# Mutations at the interface between a nanobody and ribonuclease VapC

## The starting design

The starting design was a 115-residue nanobody (VHH) modelled against a largely helical surface of ribonuclease VapC from Gammaproteobacteria. All structures and mutational effects were derived by computation, not by experiment.

Target sequence: MIVLDTNIIAALMLPVPNEKVIEWLDSQQHHHLYLPSIVIAEVRFGLQRMPSGQRQAAFFKQFSSLLQTLFIGRVLGFAQQEAEIYAILRAAREAQGKPMSICDAQIAAIARVHDFALATRNTKDFEGCGIRLINPFERLL

Starting nanobody: QVQLVESGGGLVQAGGSLRLSCAASGFTFNDVMTYWYRQAPGKEREWVAAIWPDPDLAEYADSVKGRFTISRDNAKNTVYLQMNSLKPEDTAVYYCYVLYDGPYWGQGTQVTVSA

The two are predicted to dock like this:
């Protein structure tokens, strides 16, 4: 079971696709892929900031399609249990001089609560969180 | 079951034209982007073009911009690649690709451009 960070979703939506992320996705059981609600917020915020027009509308439609197909029934929320883990993880990272952003700490907490791996481009941002880390942008060989 | 079937490849002289087709079935074609990729012998697969569900929105790799046109017919569940002013470096197997409930690739169609 693998939680996807925002940069993985962005790579899947770009019209100029990332071949390494596609190869990684080809190797996965797609029903094992999960999306944090925080990632939905970040993606939709980024799309909302685009200039209004056909391109923005096309990206919104693309993302809605992914939610209804690839991730149907596999969106993870942030509630009390995640909030408690969030506080522990974020405080521990600050004590190490490696502060986390609010969004990264929330994503990490969601992954930690479910004992899922996290796929991200920026594995260093999640080190020491007790989470298995996967970087689909790097070749496994 | 999702299927993508490419056709229209062949042998053509430099400066010539070909039109590739990708027939799609087993999914909601009108809601997804479709891509063309190509792979030359001994090289990594490279992106060529993409088209949104809105047929007016397309993107191209710099190497084919102005020569290739991607289009779609949503009523026929088909994506096209019109290839004009073909060059020997366009020689490759051409693949269509979609991301739906997972990634799906066609089997590919060979394009060979002779000098």
């Amino acid at each position: 079971m693998i939680v996807l960070d925002t940069n993985i979703i962005a790579a899947l939506m770009l019209p100029v696709p990332n071949e390494k992320v596609i190869e990684w996705l080809d190797s996965q059981q797609h029903h094992h892929l999960y999306l944090p609600s925080i990632v939905i917020a970040e993606v939709r915020f980024g799309l909302q900031r685009m200039p209004s027009g056909q391109r923005q509308a096309a990206f919104f439609k693309q993302f809605s399609s992914l939610l209804q197909t690839l991730f149907i029934g596999r969106v993870l929320g942030f509630a009390q249990q995640e909030a408690e883990i969030y506080a522990i993880l974020r405080a521990a990272r600050e004590a190490q001089g490696k502060p986390m952003s609010i969004c990264d700490a929330q994503i990490a907490a969601i992954a930690r609560v479910h004992d899922f791996a996290l796929a991200t481009r920026n594995t260093k941002d999640f080190e020491g969180c007790g989470i298995r880390l996967i970087n689909p942008f790097e070749r496994l060989l | 079951q999702v299927q993508l079937v490419e056709s229209g490849g062949g042998l053509v002289q430099a400066g010539g034209s070909l039109r590739l087709s990708c027939a799609a079935s087993g999914f909601t074609f009108n809601d997804v982007m479709t891509y063309w990729y190509r792979q030359a012998p001994g090289k990594e697969r490279e992106w060529v073009a993409a088209i949104w569900p809105d047929p007016d929105l397309a993107e191209y790799a710099d190497s084919v911009k102005g020569r290739f046109t991607i289009s779609r017919d949503n009523a026929k569940n088909t994506v096209y690649l019109q290839m004009n002013s073909l060059k020997p470096e366009d020689t490759a197997v051409y693949y269509c690709y979609v991301l739906y409930d997972g990634p799906y690739w066609g089997q590919g169609t060979q394009v060979t451009v002779s000098a």

Numbering is sequential along each chain and follows no antibody scheme. The binder's Met33, Tyr35, Trp52 and Glu59 surrounded Pro15 in a target loop, with Trp52 also covering target Ala58 and Phe59. Binder Asp31 and Glu59 formed salt bridges with target Lys61 and Arg55, respectively. CDR3 lay across the target's helices from Ile22 to Thr69. Each variant was made from, and compared with, the best design up to that point, termed the current lead.

## The Pro15 patch and Lys61

What p.Trp52Lys produced was much weaker predicted binding. The CDR2 tryptophan had covered target Pro15, Ala58 and Phe59, whereas the lysine variant could not be placed reliably. A flexible cation was probably a poor substitute for a broad ring on this nonpolar patch, especially near target Arg55.

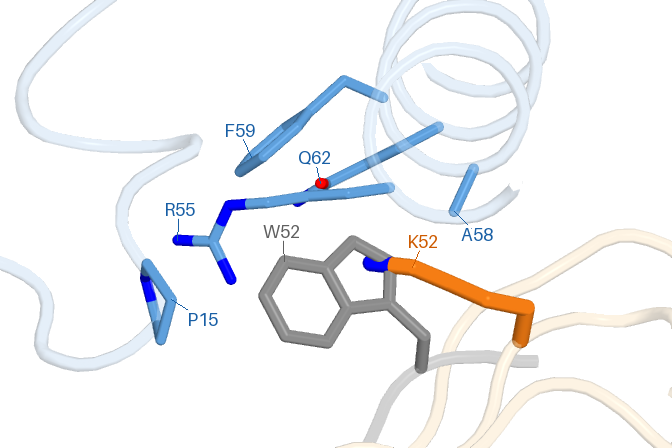
The p.Trp52Lys site with target Pro15, Arg55, Ala58, Phe59 and Gln62, showing the old side chain in gray, the new in orange and target residues in blue. The close-ups each come from a single predicted structure, whose polar contacts are dashed; the text goes by what most predictions agree on, which may be fewer bonds.

With p.Asn30Met, predicted recognition of the target continued essentially unaltered. The CDR1 asparagine had only grazed target Lys61. Methionine hydrogen-bonded to that lysine through its backbone, an interaction needing no particular side chain.

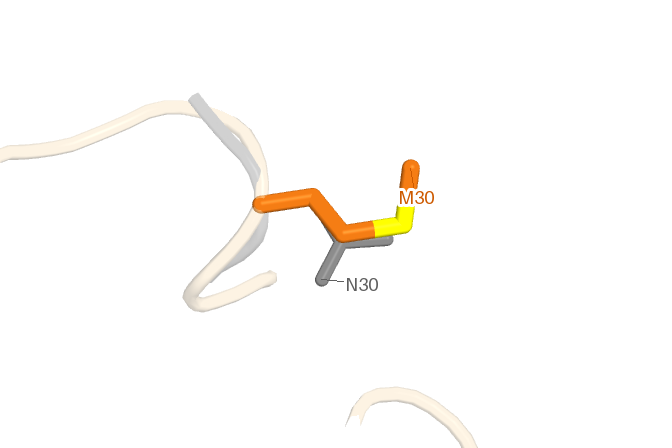
The p.Asn30Met site, with no target residue near enough to be drawn.

## The CDR3 face and the charged rim

The binder with p.Tyr97Asn and p.Asp101Ser was a far weaker predicted hit than the current lead. In CDR3, Tyr97 had rested on target Ile22 and Asp101 on target Thr69; with both shortened, no dependable pose emerged. Loss of aromatic cover over the isoleucine was a plausible cause, but the mutations were not tested separately.

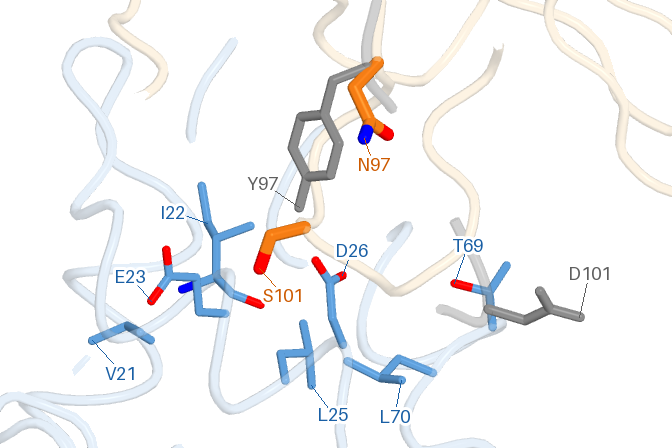
The p.Tyr97Asn and p.Asp101Ser variant laid onto the earlier pose, with target residues including Ile22, Leu25 and Thr69.

Computed binding strength for the p.Glu59Asp variant seemed level with the current lead. The shorter CDR2 acid kept both the contact with target Pro15 and the salt bridge to target Arg55, whose flexibility may have absorbed the difference. Binder Trp105 lost touch with target Ile22 at no evident cost.

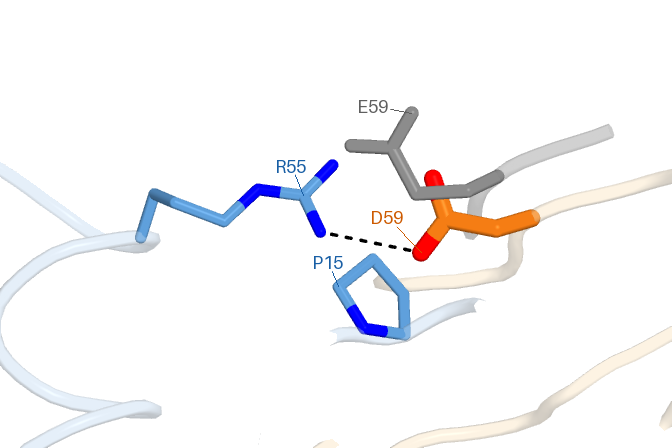
The p.Glu59Asp site with target Pro15 and Arg55.

As far as predicted binding went, p.Asp31Gly was neutral. The CDR1 salt bridge to target Lys61 gave way to a backbone hydrogen bond with target Ser65, and binder Tyr35 bonded to the backbone of target Leu14. Either the bridge contributed little or the new contacts compensated for it.

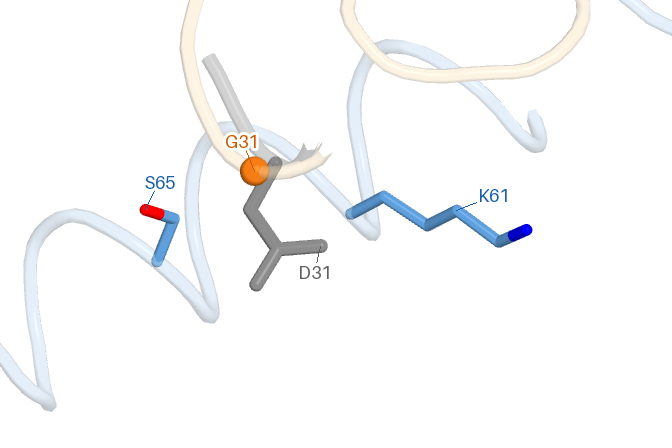
The p.Asp31Gly site with target Lys61 and Ser65.

Carrying p.Leu99Phe, the binder was predicted to engage the target far less readily. The CDR3 leucine had nestled among target Leu12, Leu25 and Leu66, but phenylalanine yielded no credible bound arrangement. Both are hydrophobic, so the ring was probably too large or the wrong shape for this cluster.

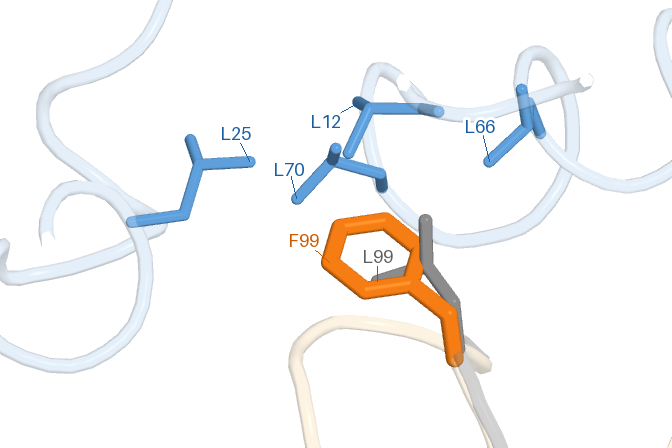
The p.Leu99Phe site with target Leu12, Leu25, Leu66 and Leu70.

The result of p.Pro103Ser was tighter predicted binding, and the variant became the current lead. The CDR3 proline had lain against target Leu25, Asp26 and His30. Serine kept the leucine contact and hydrogen-bonded to the aspartate, which proline, lacking a donor, could not do. Binder Arg45 also paired with that aspartate, and binder Tyr100 gained a main-chain hydrogen bond with target Leu70, suggesting that the loop had resettled.

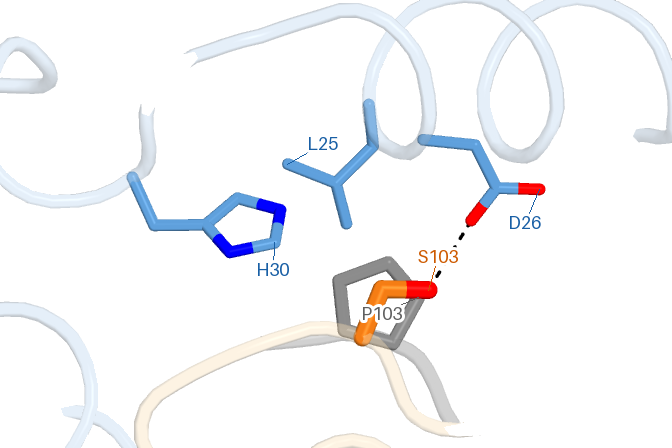
The p.Pro103Ser site with target Leu25, Asp26 and His30.

## CDR1 and CDR2 along the Gln54–Gln62 helix

With p.Met33Tyr, predicted recognition deteriorated. The CDR1 methionine had contacted target Gln62; tyrosine also reached target Met13 and Pro15 and hydrogen-bonded to the Met13 backbone. However, binder Asp54 and Leu57 lost their hold on target Gln54. Accommodating the long, hydroxyl-tipped ring may have shifted CDR2.

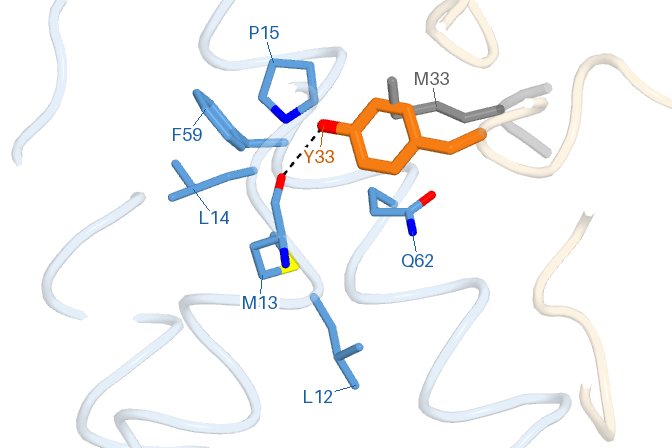
The p.Met33Tyr site with target Met13, Pro15, Phe59 and Gln62.

The binder with p.Asp54Gly and p.Pro55Val was a stronger predicted hit and replaced the current lead. Binder Asp54 had hydrogen-bonded to target Gln54, while Pro55 had made no lasting contact. The glycine only brushed target Lys61, and the valine target Gln54 and Ala58, which hardly explained the gain. A more pliable CDR2 may have let its neighbours settle, since binder Asp31, Met33 and Tyr35 all gained hydrogen bonds. Neither mutation could be credited alone.

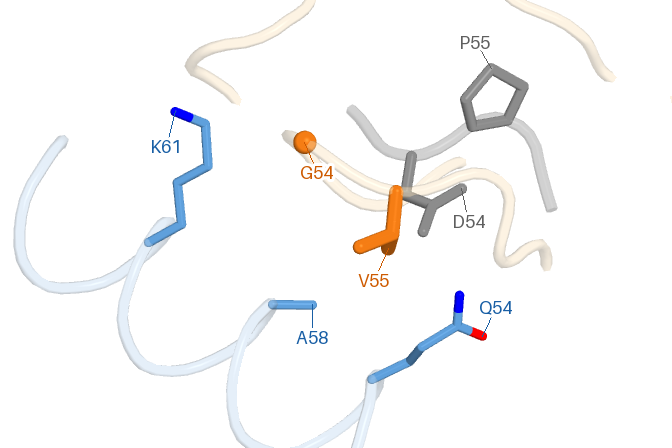
The p.Asp54Gly and p.Pro55Val sites with target Gln54, Ala58 and Lys61.

Computed binding strength for the p.Trp52Tyr variant seemed higher than for the current lead, and the mutation was carried forward. Tyrosine preserved the tryptophan's contacts with target Pro15, Ala58 and Phe59, and additionally lay against and hydrogen-bonded to target Arg55. A ring with a polar tip apparently suited this nonpolar patch with a charged edge.

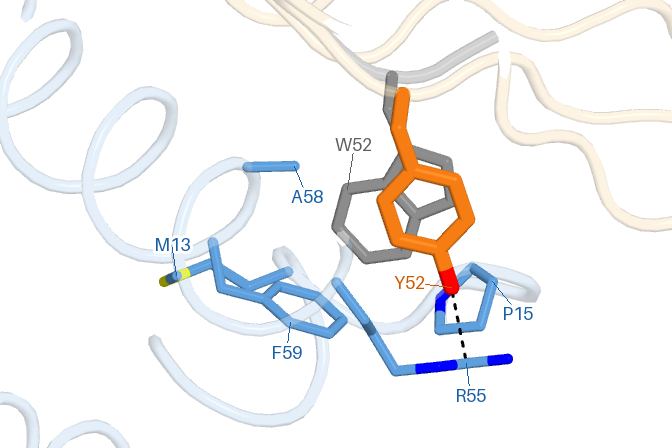
The p.Trp52Tyr site with target Pro15, Arg55, Ala58 and Phe59.

For predicted binding, p.Asn30Asp was neutral and was not retained. Where asparagine had made glancing contact with target Lys61, aspartate formed a salt bridge and a backbone hydrogen bond. Ion pairs at an interface edge compete with water, which may explain why this one brought no clear benefit.

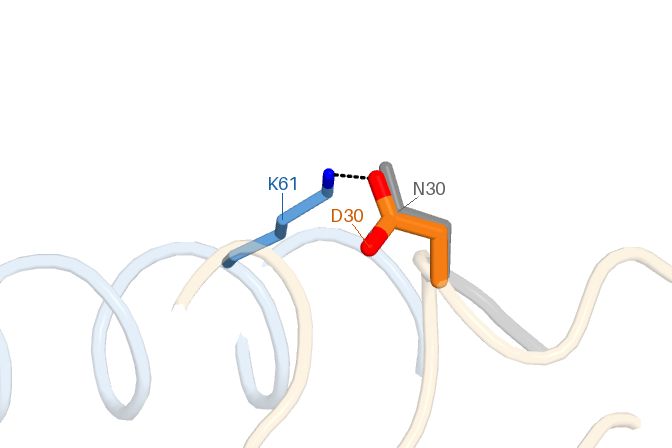
The p.Asn30Asp site with target Lys61.

Bearing p.Met33His and p.Asp101Gln, the binder was expected to bind much less readily. Histidine kept methionine's interactions with target Gln62 but exchanged target Pro15 for Phe59, while glutamine still touched target Thr69. Binder Tyr35 also lost Pro15, and binder Tyr52 lost target Arg55. A polar ring may have unsettled the Pro15 patch, although a contribution from position 101 could not be excluded.

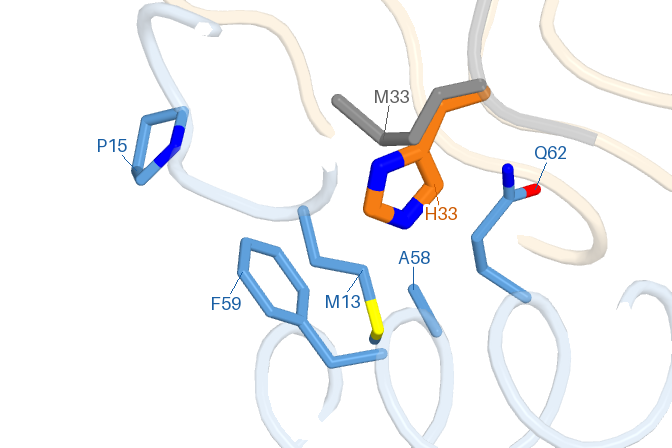
The p.Met33His site with target Met13, Pro15, Phe59 and Gln62.

What p.Pro53Trp produced was markedly weaker predicted binding. The CDR2 proline had fitted against target Ala58, Lys61 and Gln62, whereas tryptophan reached only the lysine. The salt bridge from binder Asp31 disappeared, as did interactions of binder Met33 and Trp47 with target Pro15. The bulky ring probably pushed the surfaces apart, and the loop may also have missed proline's rigidity.

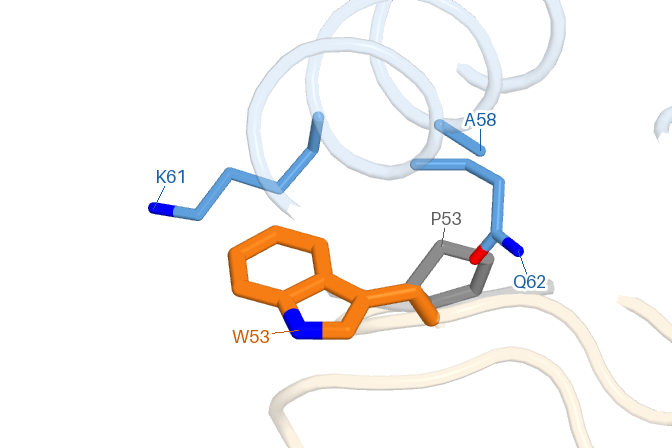
The p.Pro53Trp site with target Ala58, Lys61 and Gln62.

With p.Met33Phe, predicted recognition improved, giving a new current lead. Phenylalanine retained methionine's contacts with target Pro15 and Gln62, including the backbone hydrogen bond, and added target Phe59. A wholly nonpolar ring may have suited this site better than tyrosine or histidine, although tyrosine was tested with an earlier CDR2 and histidine alongside another mutation.

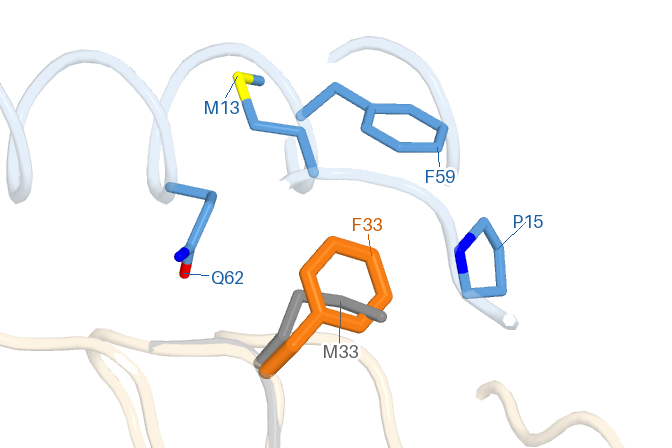
The p.Met33Phe site with target Met13, Pro15, Phe59 and Gln62.

The binder with p.Tyr52Gln was a much weaker predicted hit than the current lead. Tyrosine had spanned target Pro15, Arg55, Ala58 and Phe59, but glutamine touched only the alanine, and binder Phe33 and Trp47 lost their interactions with Pro15. Together with the lysine variant, this suggested that position 52 needed an aromatic face.

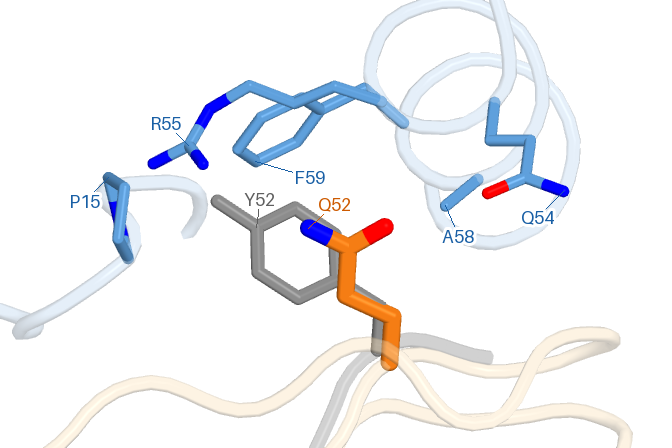
The p.Tyr52Gln site with target Pro15, Gln54, Arg55, Ala58 and Phe59.

## The final design and the target's preferences

The best design combined p.Met33Phe, p.Trp52Tyr, p.Asp54Gly, p.Pro55Val and p.Pro103Ser. Its modelled interface was confident, and its predicted binding far exceeded that of the starting design.

Final nanobody: QVQLVESGGGLVQAGGSLRLSCAASGFTFNDVFTYWYRQAPGKEREWVAAIYPGVDLAEYADSVKGRFTISRDNAKNTVYLQMNSLKPEDTAVYYCYVLYDGSYWGQGTQVTVSA

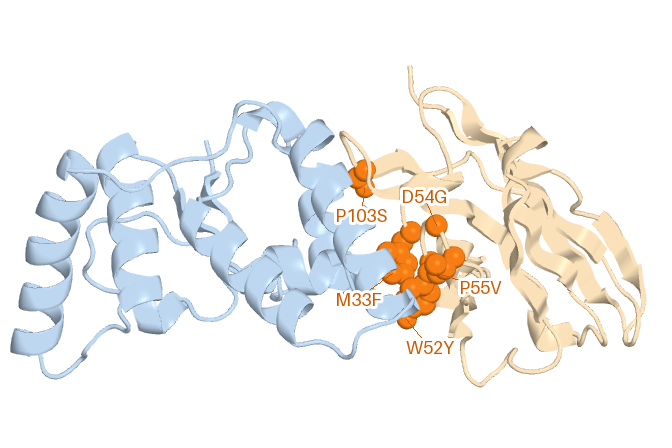
The final complex, with the target in pale blue, the binder in pale orange and side chains differing from the start as orange spheres.

The predictions favored aromatic cover over target Pro15 and Phe59, best supplied by phenylalanine at binder position 33 and tyrosine at 52, with Tyr35 and Trp47 hydrogen-bonding to the target loop's backbone. In CDR2 they favored a compact proline at 53, followed by the Gly54–Val55 pair. In CDR3 they favored leucine at 99 within the target's leucine cluster and a small hydrogen-bond donor at 103 facing target Asp26. Binder Tyr97 and Asp101 seemed worth retaining, although neither was tested alone.

The predictions disfavored lysine or glutamine at binder position 52, bulky rings at 53 or 99, and probably polar rings at 33. Adding or removing a salt bridge to target Lys61 made little computed difference, as did shortening the acid facing target Arg55. Overall, they favored a close fit to the two nonpolar patches over a mere accumulation of contacts.